Nanobody substitutions against a Legionellales sulfurtransferase

The target is a sulfurtransferase, or possibly one domain of it, from a Legionellales bacterium.

Target sequence: MIKEISSSEAYGILQESVDAVLIDVRTKMEYEYVGHPKDSIHIALKEPPEWKTFSSFVHDVSSLLKEKFPDVGDLPSIKIFLICRSGKRSSEAALLLEADGYKYLFNVYDGFEGDKNINGHRNLINGWRFSNLPWEQN

Starting nanobody (VHH) sequence: QVQLVESGGGLVQAGGSLRLSCAASGSVSRIHVAGWYRQAPGKQRELVAAIAYEGVTDYADSVKGRFTLSRDNAKNTVYLQMNSLKPEDTAVYYCNVRLRDEYWGQGTQVTVSS

Structure prediction before any mutation:
């Protein structure tokens, strides 16, 4: 089951948990130039020009978890927080991981940049950056 | 499957008040953002007010100070208190909610007579 969670709620759990990871599934360009949550791991779900879900995505997550948590015998027990721009790509990523047997999946529904306001601008009503959570740019 | 039930519209004299309600039912998890749009005859649909789950609000300039948007998360209901109504507020008002997907109400008529 995939839990819908805000950026602020996710940050709180990540700060208190040892067996948890935040995975940013946005494009490399978004991660580098728009910015990303501090201490997040980048594994893109899709990239231009194809905008097609990488067949390697689930394998790449599994490889990351083995590397980051070498002493954890049961990878599906790790809490996986997924974030994208505004919650849609991260929901897709969570569904793929659920289908592969992961059980503690969290979709950060407001994303890094959040929903658009009345003028079509993000970062003004919700999101990781709007919530003043730690973030950085490359 | 989410269904929205809107209520509270009608006819009111200028300067009056109305309170719109939008109750979400069905497979309702957390409503991430909810709000109201309106569309007057011959005009484009415009956002009137939106409220995030955490309570942050955004209002169109034309309604700031007169309209107040609130939500009751336990009842999955969104309210729009409309005070100091003007004839230019006359429109069909549509409830909009976003969970993973976006849902729209059927619309409720608000008519403000001069």
């Amino acid at each position: 089951m995939i839990k819908e969670i805000s950026s602020s709620e996710a940050y709180g759990i990540l700060q208190e948990s040892v067996d948890a990871v935040l995975i940013d599934v946005r494009t490399k360009m978004e991660y580098e130039y728009v910015g990303h949550p501090k201490d997040s791991i980048h594994i893109a779900l899709k990239e231009p020009p194809e905008w097609k879900t990488f067949s390697s995505f689930v394998h790449d997550v599994s490889s990351l978890l083995k590397e980051k948590f070498p002493d954890v015998g049961d990878l599906p027990s790790i809490k996986i927080f997924l974030i994208c721009r505004s919650g849609k790509r991260s929901s897709e990523a969570a569904l793929l991981l659920e289908a592969d047997g992961y059980k503690y999946l969290f979709n950060v529904y407001d994303g890094f940049e959040g929903d658009k306001n009345i003028n079509g601008h993000r970062n003004l009503i919700n999101g990781w950056r709007f919530s003043n959570l730690p973030w950085e740019q490359n | 499957q989410v269904q929205l039930v809107e209520s509270g519209g009608g006819l009111v004299q200028a300067g009056g008040s109305l309170r719109l309600s939008c109750a979400a039912s069905g497979s309702v998890s957390r409503i991430h953002v909810a709000g109201w749009y309106r569309q007057a005859p011959g005009k484009q649909r415009e956002l009137v007010a939106a409220i995030a789950y955490e309570g942050v609000t955004d209002y169109a300039d034309s309604v700031k100070g007169r309209f107040t948007l609130s939500r009751d998360n336990a009842k999955n209901t969104v309210y729009l208190q409309m005070n100091s109504l003007k004839p230019e507020d006359t429109a069909v008002y549509y409830c909009n909610v976003r969970l993973r997907d976006e849902y729209w109400g059927q619309g409720t008529q608000v008519t403000v007579s001069s």

The site on the target includes loop residues Y109, D115, I118 and I125, along with E9 and F130 in helices. Numbering runs sequentially along each chain, not by an antibody scheme. Every structure and effect on binding here is a computed judgement of the interface, not a measurement.

All substitutions are in the binder. Each design is built on and compared with the baseline, the best design so far, which at first is the starting nanobody.

1. Binder V56 in CDR2 rests against target I125 and F130, and binder R98 in CDR3 forms a salt bridge with target D115. Do V56L and R98L together raise binding?

Result: They don't; predicted binding falls sharply, and no reliable pose emerges. The lost charge pair is a plausible cause, though leucine may also fit poorly at 56.

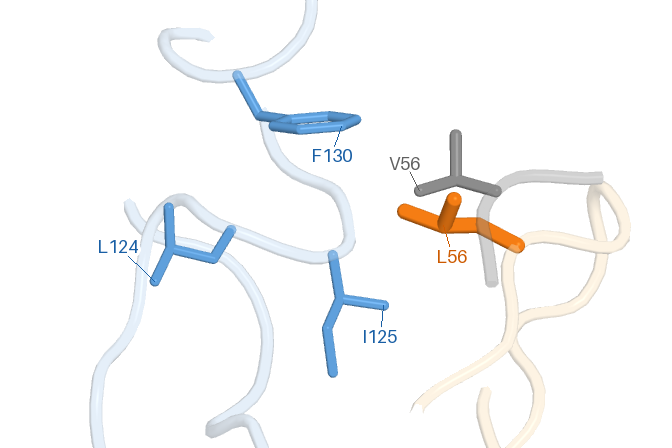
V56L beside target I125 and F130, with the old side chain gray, the new one orange and target residues blue. Only one of the repeated predictions is pictured each time, with dashes for its possible hydrogen bonds; only those that persist from model to model count as bonds in the text.

2. Binder V33 in CDR1 lies against target D115 and I125. Could you advise whether V33H weakens or strengthens the binder's grip?

Result: It greatly weakens the predicted grip, leaving the binder's placement uncertain. A rigid, polar ring probably suits this space less well than an aliphatic side chain.

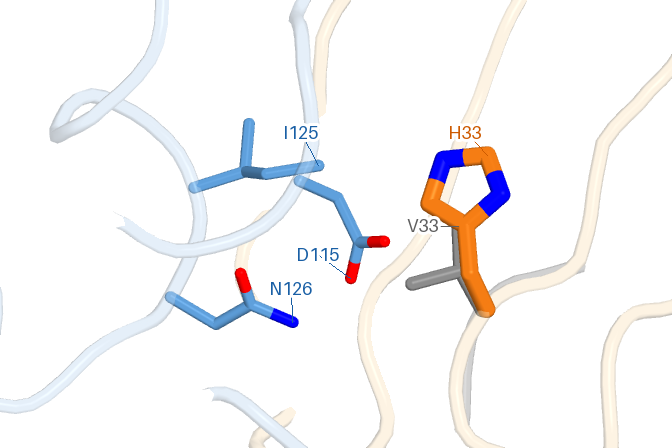
V33H laid onto the earlier design's pose, with target D115, I125 and N126.

3. Binder E54 in CDR2 hydrogen-bonds to target Y109 and sits near the like-charged target D110, while binder V56 meets target I125 and F130. Should we worry that E54S with V56M might wreck binding?

Result: Yes, binding is predicted to worsen greatly, with no dependable pose. Any relief of repulsion may be outweighed by losing glutamate's hydrogen bond or by crowding from the longer methionine.

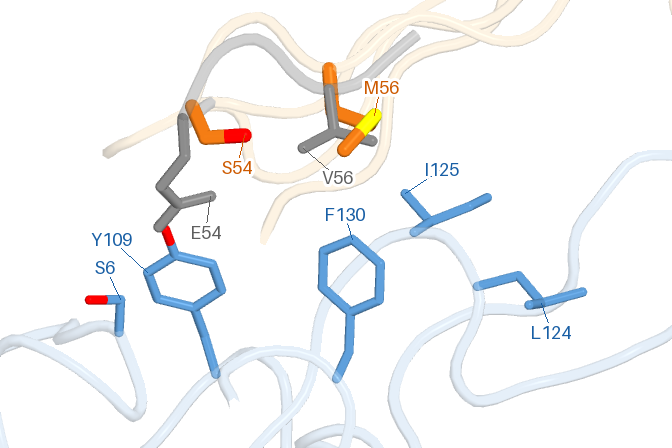
E54S and V56M, with target Y109, I125 and F130.

4. Binder Y53 in CDR2 only grazes target Y109, and binder R100 in CDR3 only grazes target S91 and L95. Do Y53A and R100Y raise binding?

Result: They don't; they lower predicted binding, and the pose is uncertain. Such faint original contacts do not explain the loss.

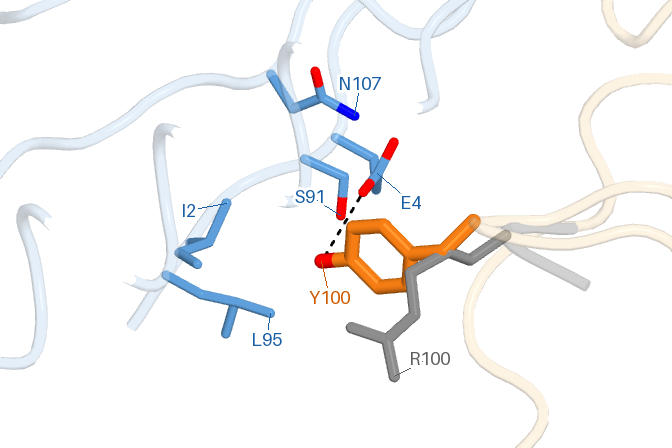
R100Y, with target E4, S91 and L95.

5. In CDR1, binder S29 has no lasting contact with the target, while binder H32 leans on target Y109. Would S29D with H32Y weaken or strengthen the grip?

Result: The pair strengthens the predicted grip, and both substitutions enter the baseline. Y32 keeps the contact with target Y109 and also lies against target E4, hydrogen-bonding to it. D29 still has no steady partner. Elsewhere, binder R98 gains hydrogen bonds to the backbone of target S86 and Y109, binder R100 settles against target S91, and binder E54 is no longer close to target D110. The larger ring may seat the whole interface better, although its effect is not separated from that of S29D.

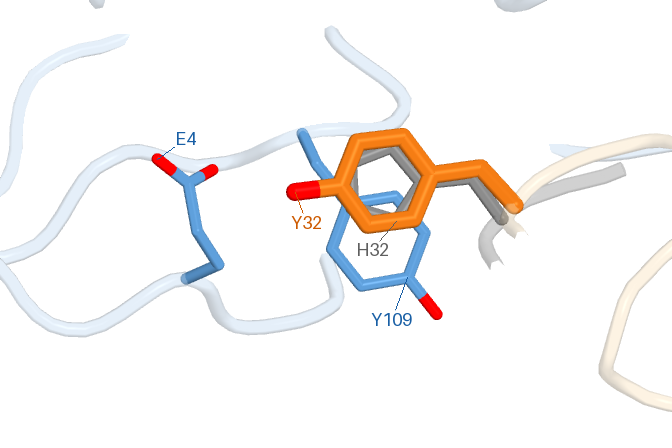
H32Y, with target E4 and Y109.

6. Binder R98 now holds the backbone of target S86 and Y109 as well as pairing with target D115. Binder V56 still meets target I125 and F130. Is there reason to fear for binding with V56I and R98K?

Result: Yes, a large loss is predicted, and the binder cannot be placed reliably. Lysine keeps the charge but lacks arginine's branched guanidinium group, which can bond to several partners at once. Isoleucine's extra bulk could also contribute.

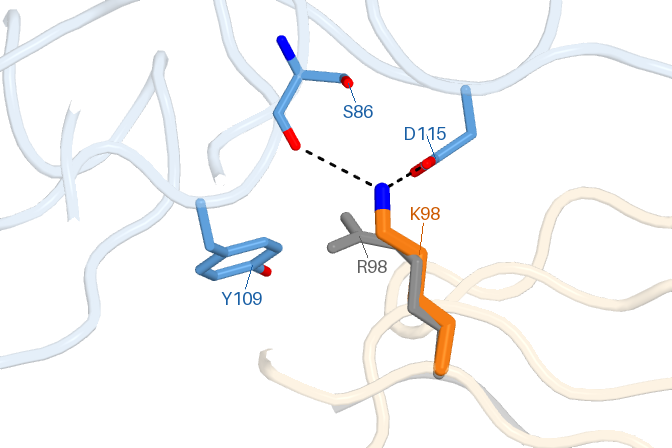
R98K, with target S86, Y109 and D115.

7. Binder A52 in CDR2 scarcely reaches target I125. Can you say whether A52T raises binding?

Result: It does, by prediction, and A52T joins the baseline. T52 now sits firmly against target I125. As the only substitution it earns the credit, probably because its branched side chain fills a gap that alanine leaves open.

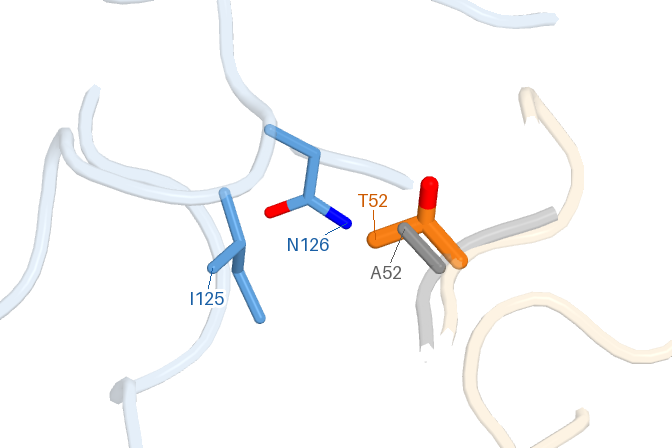
A52T, with target I125 and N126.

8. In this baseline, binder V33 rests against target D115. Could you advise whether V33L weakens or strengthens the grip?

Result: Neither; the predicted grip is essentially unchanged, and the baseline keeps valine. L33 still meets target D115, while binder R98 loses its hydrogen bond to the backbone of target Y109. Since leucine is tolerated, histidine's trouble here likely reflects shape or polarity more than size alone.

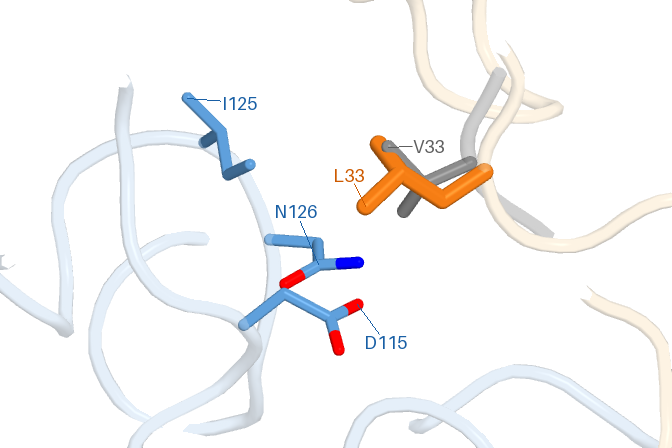
V33L, with target D115, I125 and N126.

9. Binder V56 nestles against the hydrophobic target pair I125 and F130. Should we worry that V56S might spoil binding?

Result: Yes, binding is predicted to be far worse. S56 only brushes those two residues. This single substitution shows that the position matters, most likely because small, polar serine cannot cover the nonpolar patch as valine does.

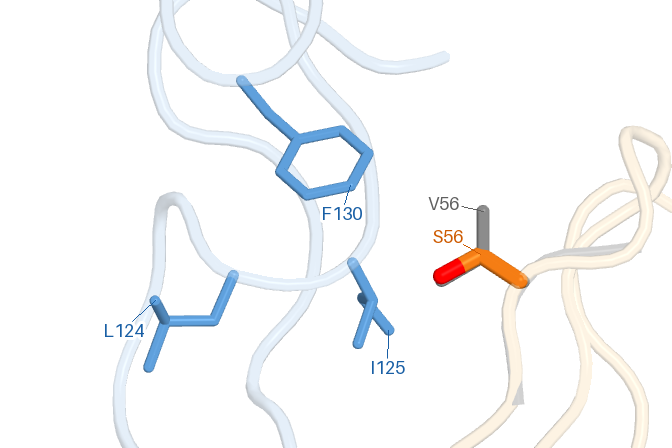
V56S, with target L124, I125 and F130.

10. Binder R30 in CDR1 forms a salt bridge with target E9 and lies along target Y109, hydrogen-bonding to it. Binder R100 now pairs with target E4 and both touches and hydrogen-bonds to target S91. Do R30E and R100L raise binding?

Result: They don't; predicted binding drops steeply, with no trustworthy pose. Neither new side chain can keep its salt bridge, and E30 would face the like-charged target E9. That reversal is a likely cause, though it is not tested alone.

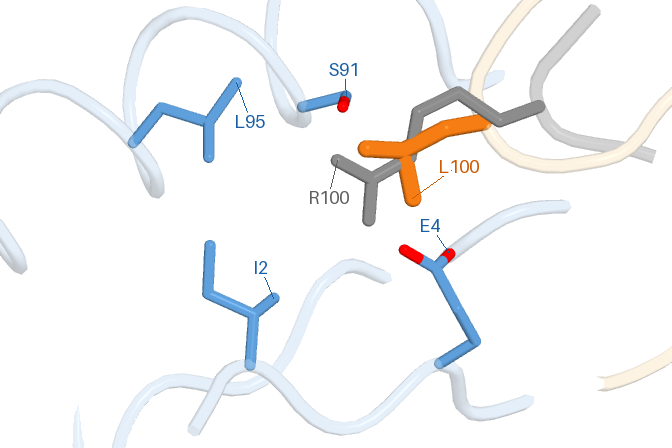
R100L, with target E4, S91 and L95.

11. Binder D58 in CDR2 rests on target I118 and hydrogen-bonds to its backbone, while binder Y53 skims target Y109. Would Y53D with D58Y loosen or tighten the grip?

Result: The pair loosens the predicted grip severely, and no clear pose is found. Bulky tyrosine probably cannot reproduce aspartate's short reach to the backbone, and the new charge at 53 may add to the cost.

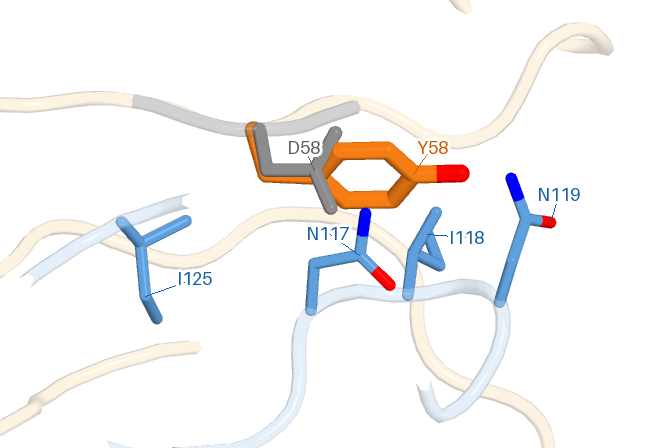
D58Y laid onto the earlier design's pose, with target N117, I118 and N119.

12. D58E lengthens by one carbon the binder side chain that touches target I118 and bonds to its backbone. Is that a cause for concern?

Result: Yes, binding is predicted to worsen greatly. Yet E58 keeps both interactions with target I118 and adds contact and a hydrogen bond with target N117. The contacts do not explain the loss; perhaps the longer, more flexible chain makes them only at a cost.

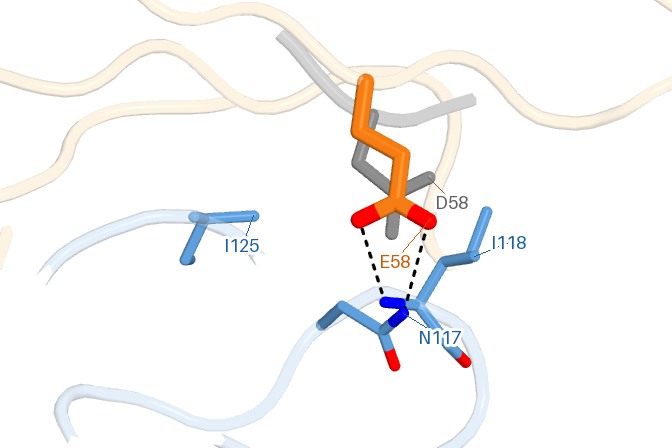
D58E, with target N117, I118 and I125.

13. Binder Y32 lies against target E4 and Y109 and hydrogen-bonds to E4. Binder R100 has a salt bridge to that same glutamate and a hydrogen bond to target S91. Can you say whether Y32N with R100Q raises binding?

Result: It doesn't; predicted binding is far lower. N32 retains only the contact with target Y109, and Q100 hydrogen-bonds to target E4 but lets go of target S91. These smaller polar side chains probably cover too little of the surface.

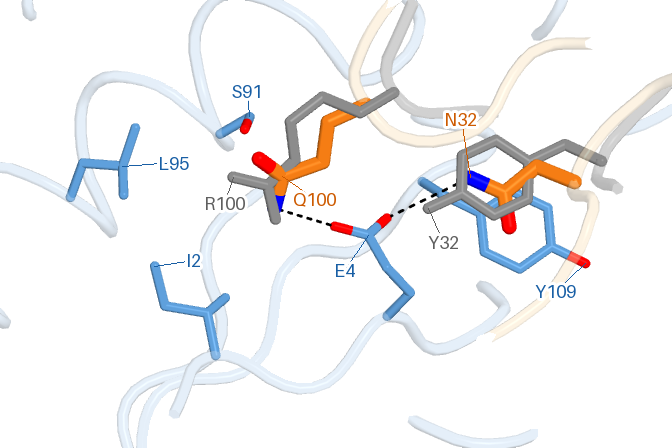
Y32N and R100Q, with target E4, S91 and Y109.

14. Binder E54 hydrogen-bonds to target Y109, and binder D58 to the backbone of target I118. Could you advise whether E54M with D58R weakens or strengthens the grip?

Result: The pair weakens the predicted grip greatly, leaving the pose unresolved. Both acids can accept hydrogen bonds, a role that methionine fills poorly and arginine's side chain cannot, so either substitution could be responsible.

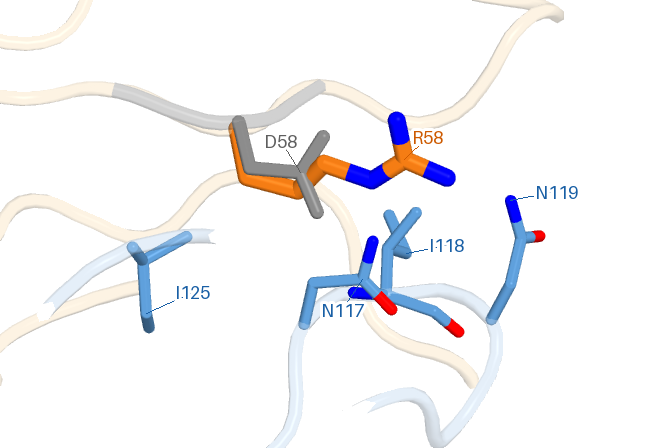
D58R laid onto the earlier design's pose, with target N117, I118 and N119.

15. Binder Y32 meets target E4 and Y109, with a hydrogen bond to E4, while binder R100 pairs with target E4 and bonds to target S91. Should we worry that Y32F with R100I might wreck binding?

Result: No, the pair is predicted to enhance it, and both enter the baseline. F32 stays against target E4 and Y109, and I100 against target S91, although the polar bonds from both positions are gone. Binder D101 gains a salt bridge with target K88. Close packing and this new charge pair may more than repay the lost bonds, but neither substitution can be credited alone.

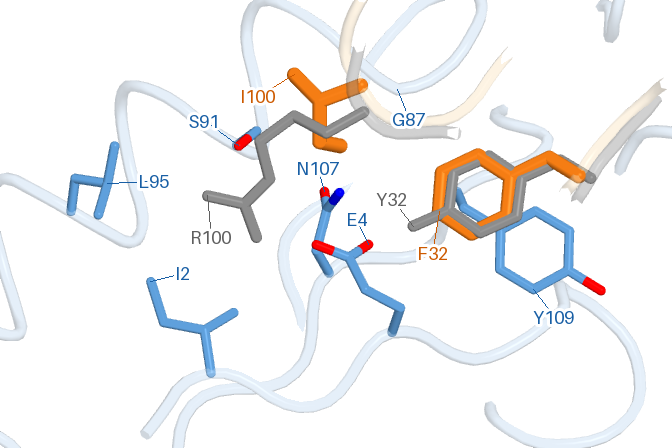
Y32F and R100I, with target E4, S91, L95 and Y109.

16. Binder R30 pairs with target E9 and bonds to target Y109, while binder D58 holds the backbone of target I118. Do R30Y and D58N raise binding?

Result: They don't; predicted binding falls a long way, with no convincing pose. Tyrosine cannot replace the salt bridge, and asparagine keeps aspartate's size but not its charge. Either loss could matter.

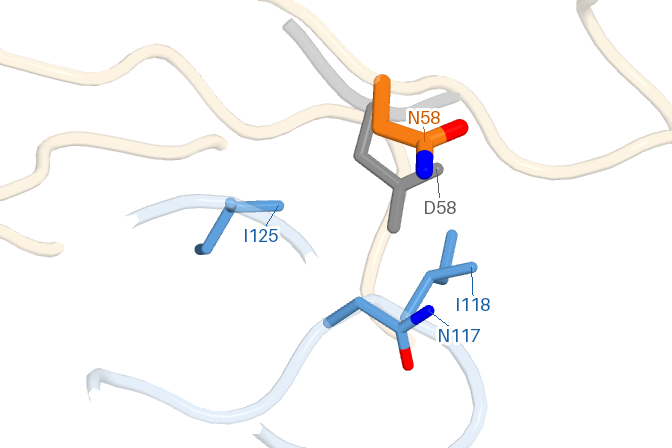
D58N laid onto the earlier design's pose, with target N117, I118 and I125.

17. Binder Y59 in CDR2 makes only glancing contact with target I118. Binder R98 pairs with target D115 and bonds to the backbone of target S86 and Y109. Would Y59W with R98Y weaken or strengthen the grip?

Result: The pair weakens the predicted grip severely, and the binder's position is uncertain. Losing arginine's charge and hydrogen bonds seems the likelier reason, though the larger ring at 59 may also interfere.

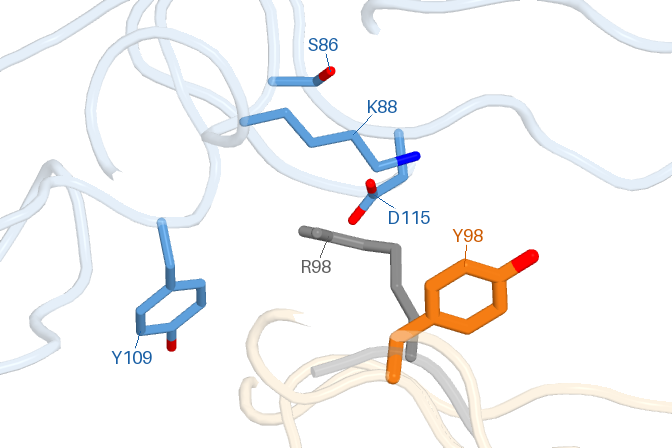
R98Y, with target S86, K88, Y109 and D115.

The best design overall is design 15, which differs from the start by S29D, H32F, A52T and R100I. It is predicted to bind far better than the starting nanobody, and its interface is modelled with confidence.

Final sequence: QVQLVESGGGLVQAGGSLRLSCAASGSVDRIFVAGWYRQAPGKQRELVAAITYEGVTDYADSVKGRFTLSRDNAKNTVYLQMNSLKPEDTAVYYCNVRLIDEYWGQGTQVTVSS

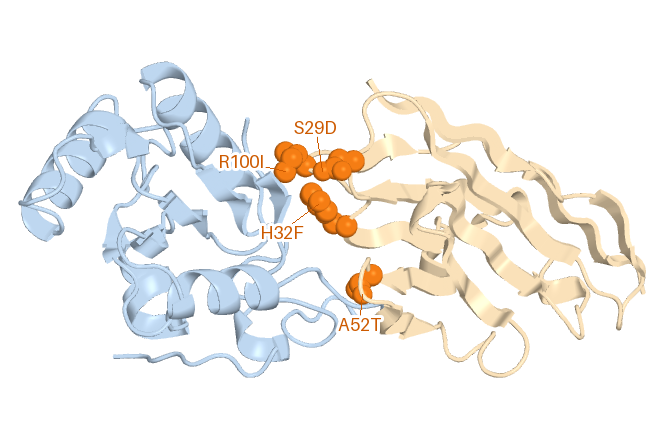
The whole final complex, with the target pale blue, the binder pale orange and the side chains that differ from the start as orange spheres.

The predictions favor a binder that answers the target's charges: R30 for target E9, R98 for target D115 and the nearby backbone, and D101 for target K88. Binder R30 and E54 also hydrogen-bond to target Y109. Every design replacing R30, E54 or R98 fares far worse, though always with a second substitution present. At binder position 58, facing target I118, the predictions favor aspartate, and even glutamate is costly.

They also favor snug packing: an aromatic ring at binder 32 against target E4 and Y109, valine or leucine at 33 against target D115, threonine at 52 against target I125 and N126, and valine at 56 against target I125 and F130. The binder's framework L47, never varied, rests on target I118. Isoleucine at binder 100 suits target S91, at least alongside F32. The changes to avoid are histidine at 33, serine at 56, a longer side chain at 58 and, less certainly, any loss of the arginines at 30 and 98.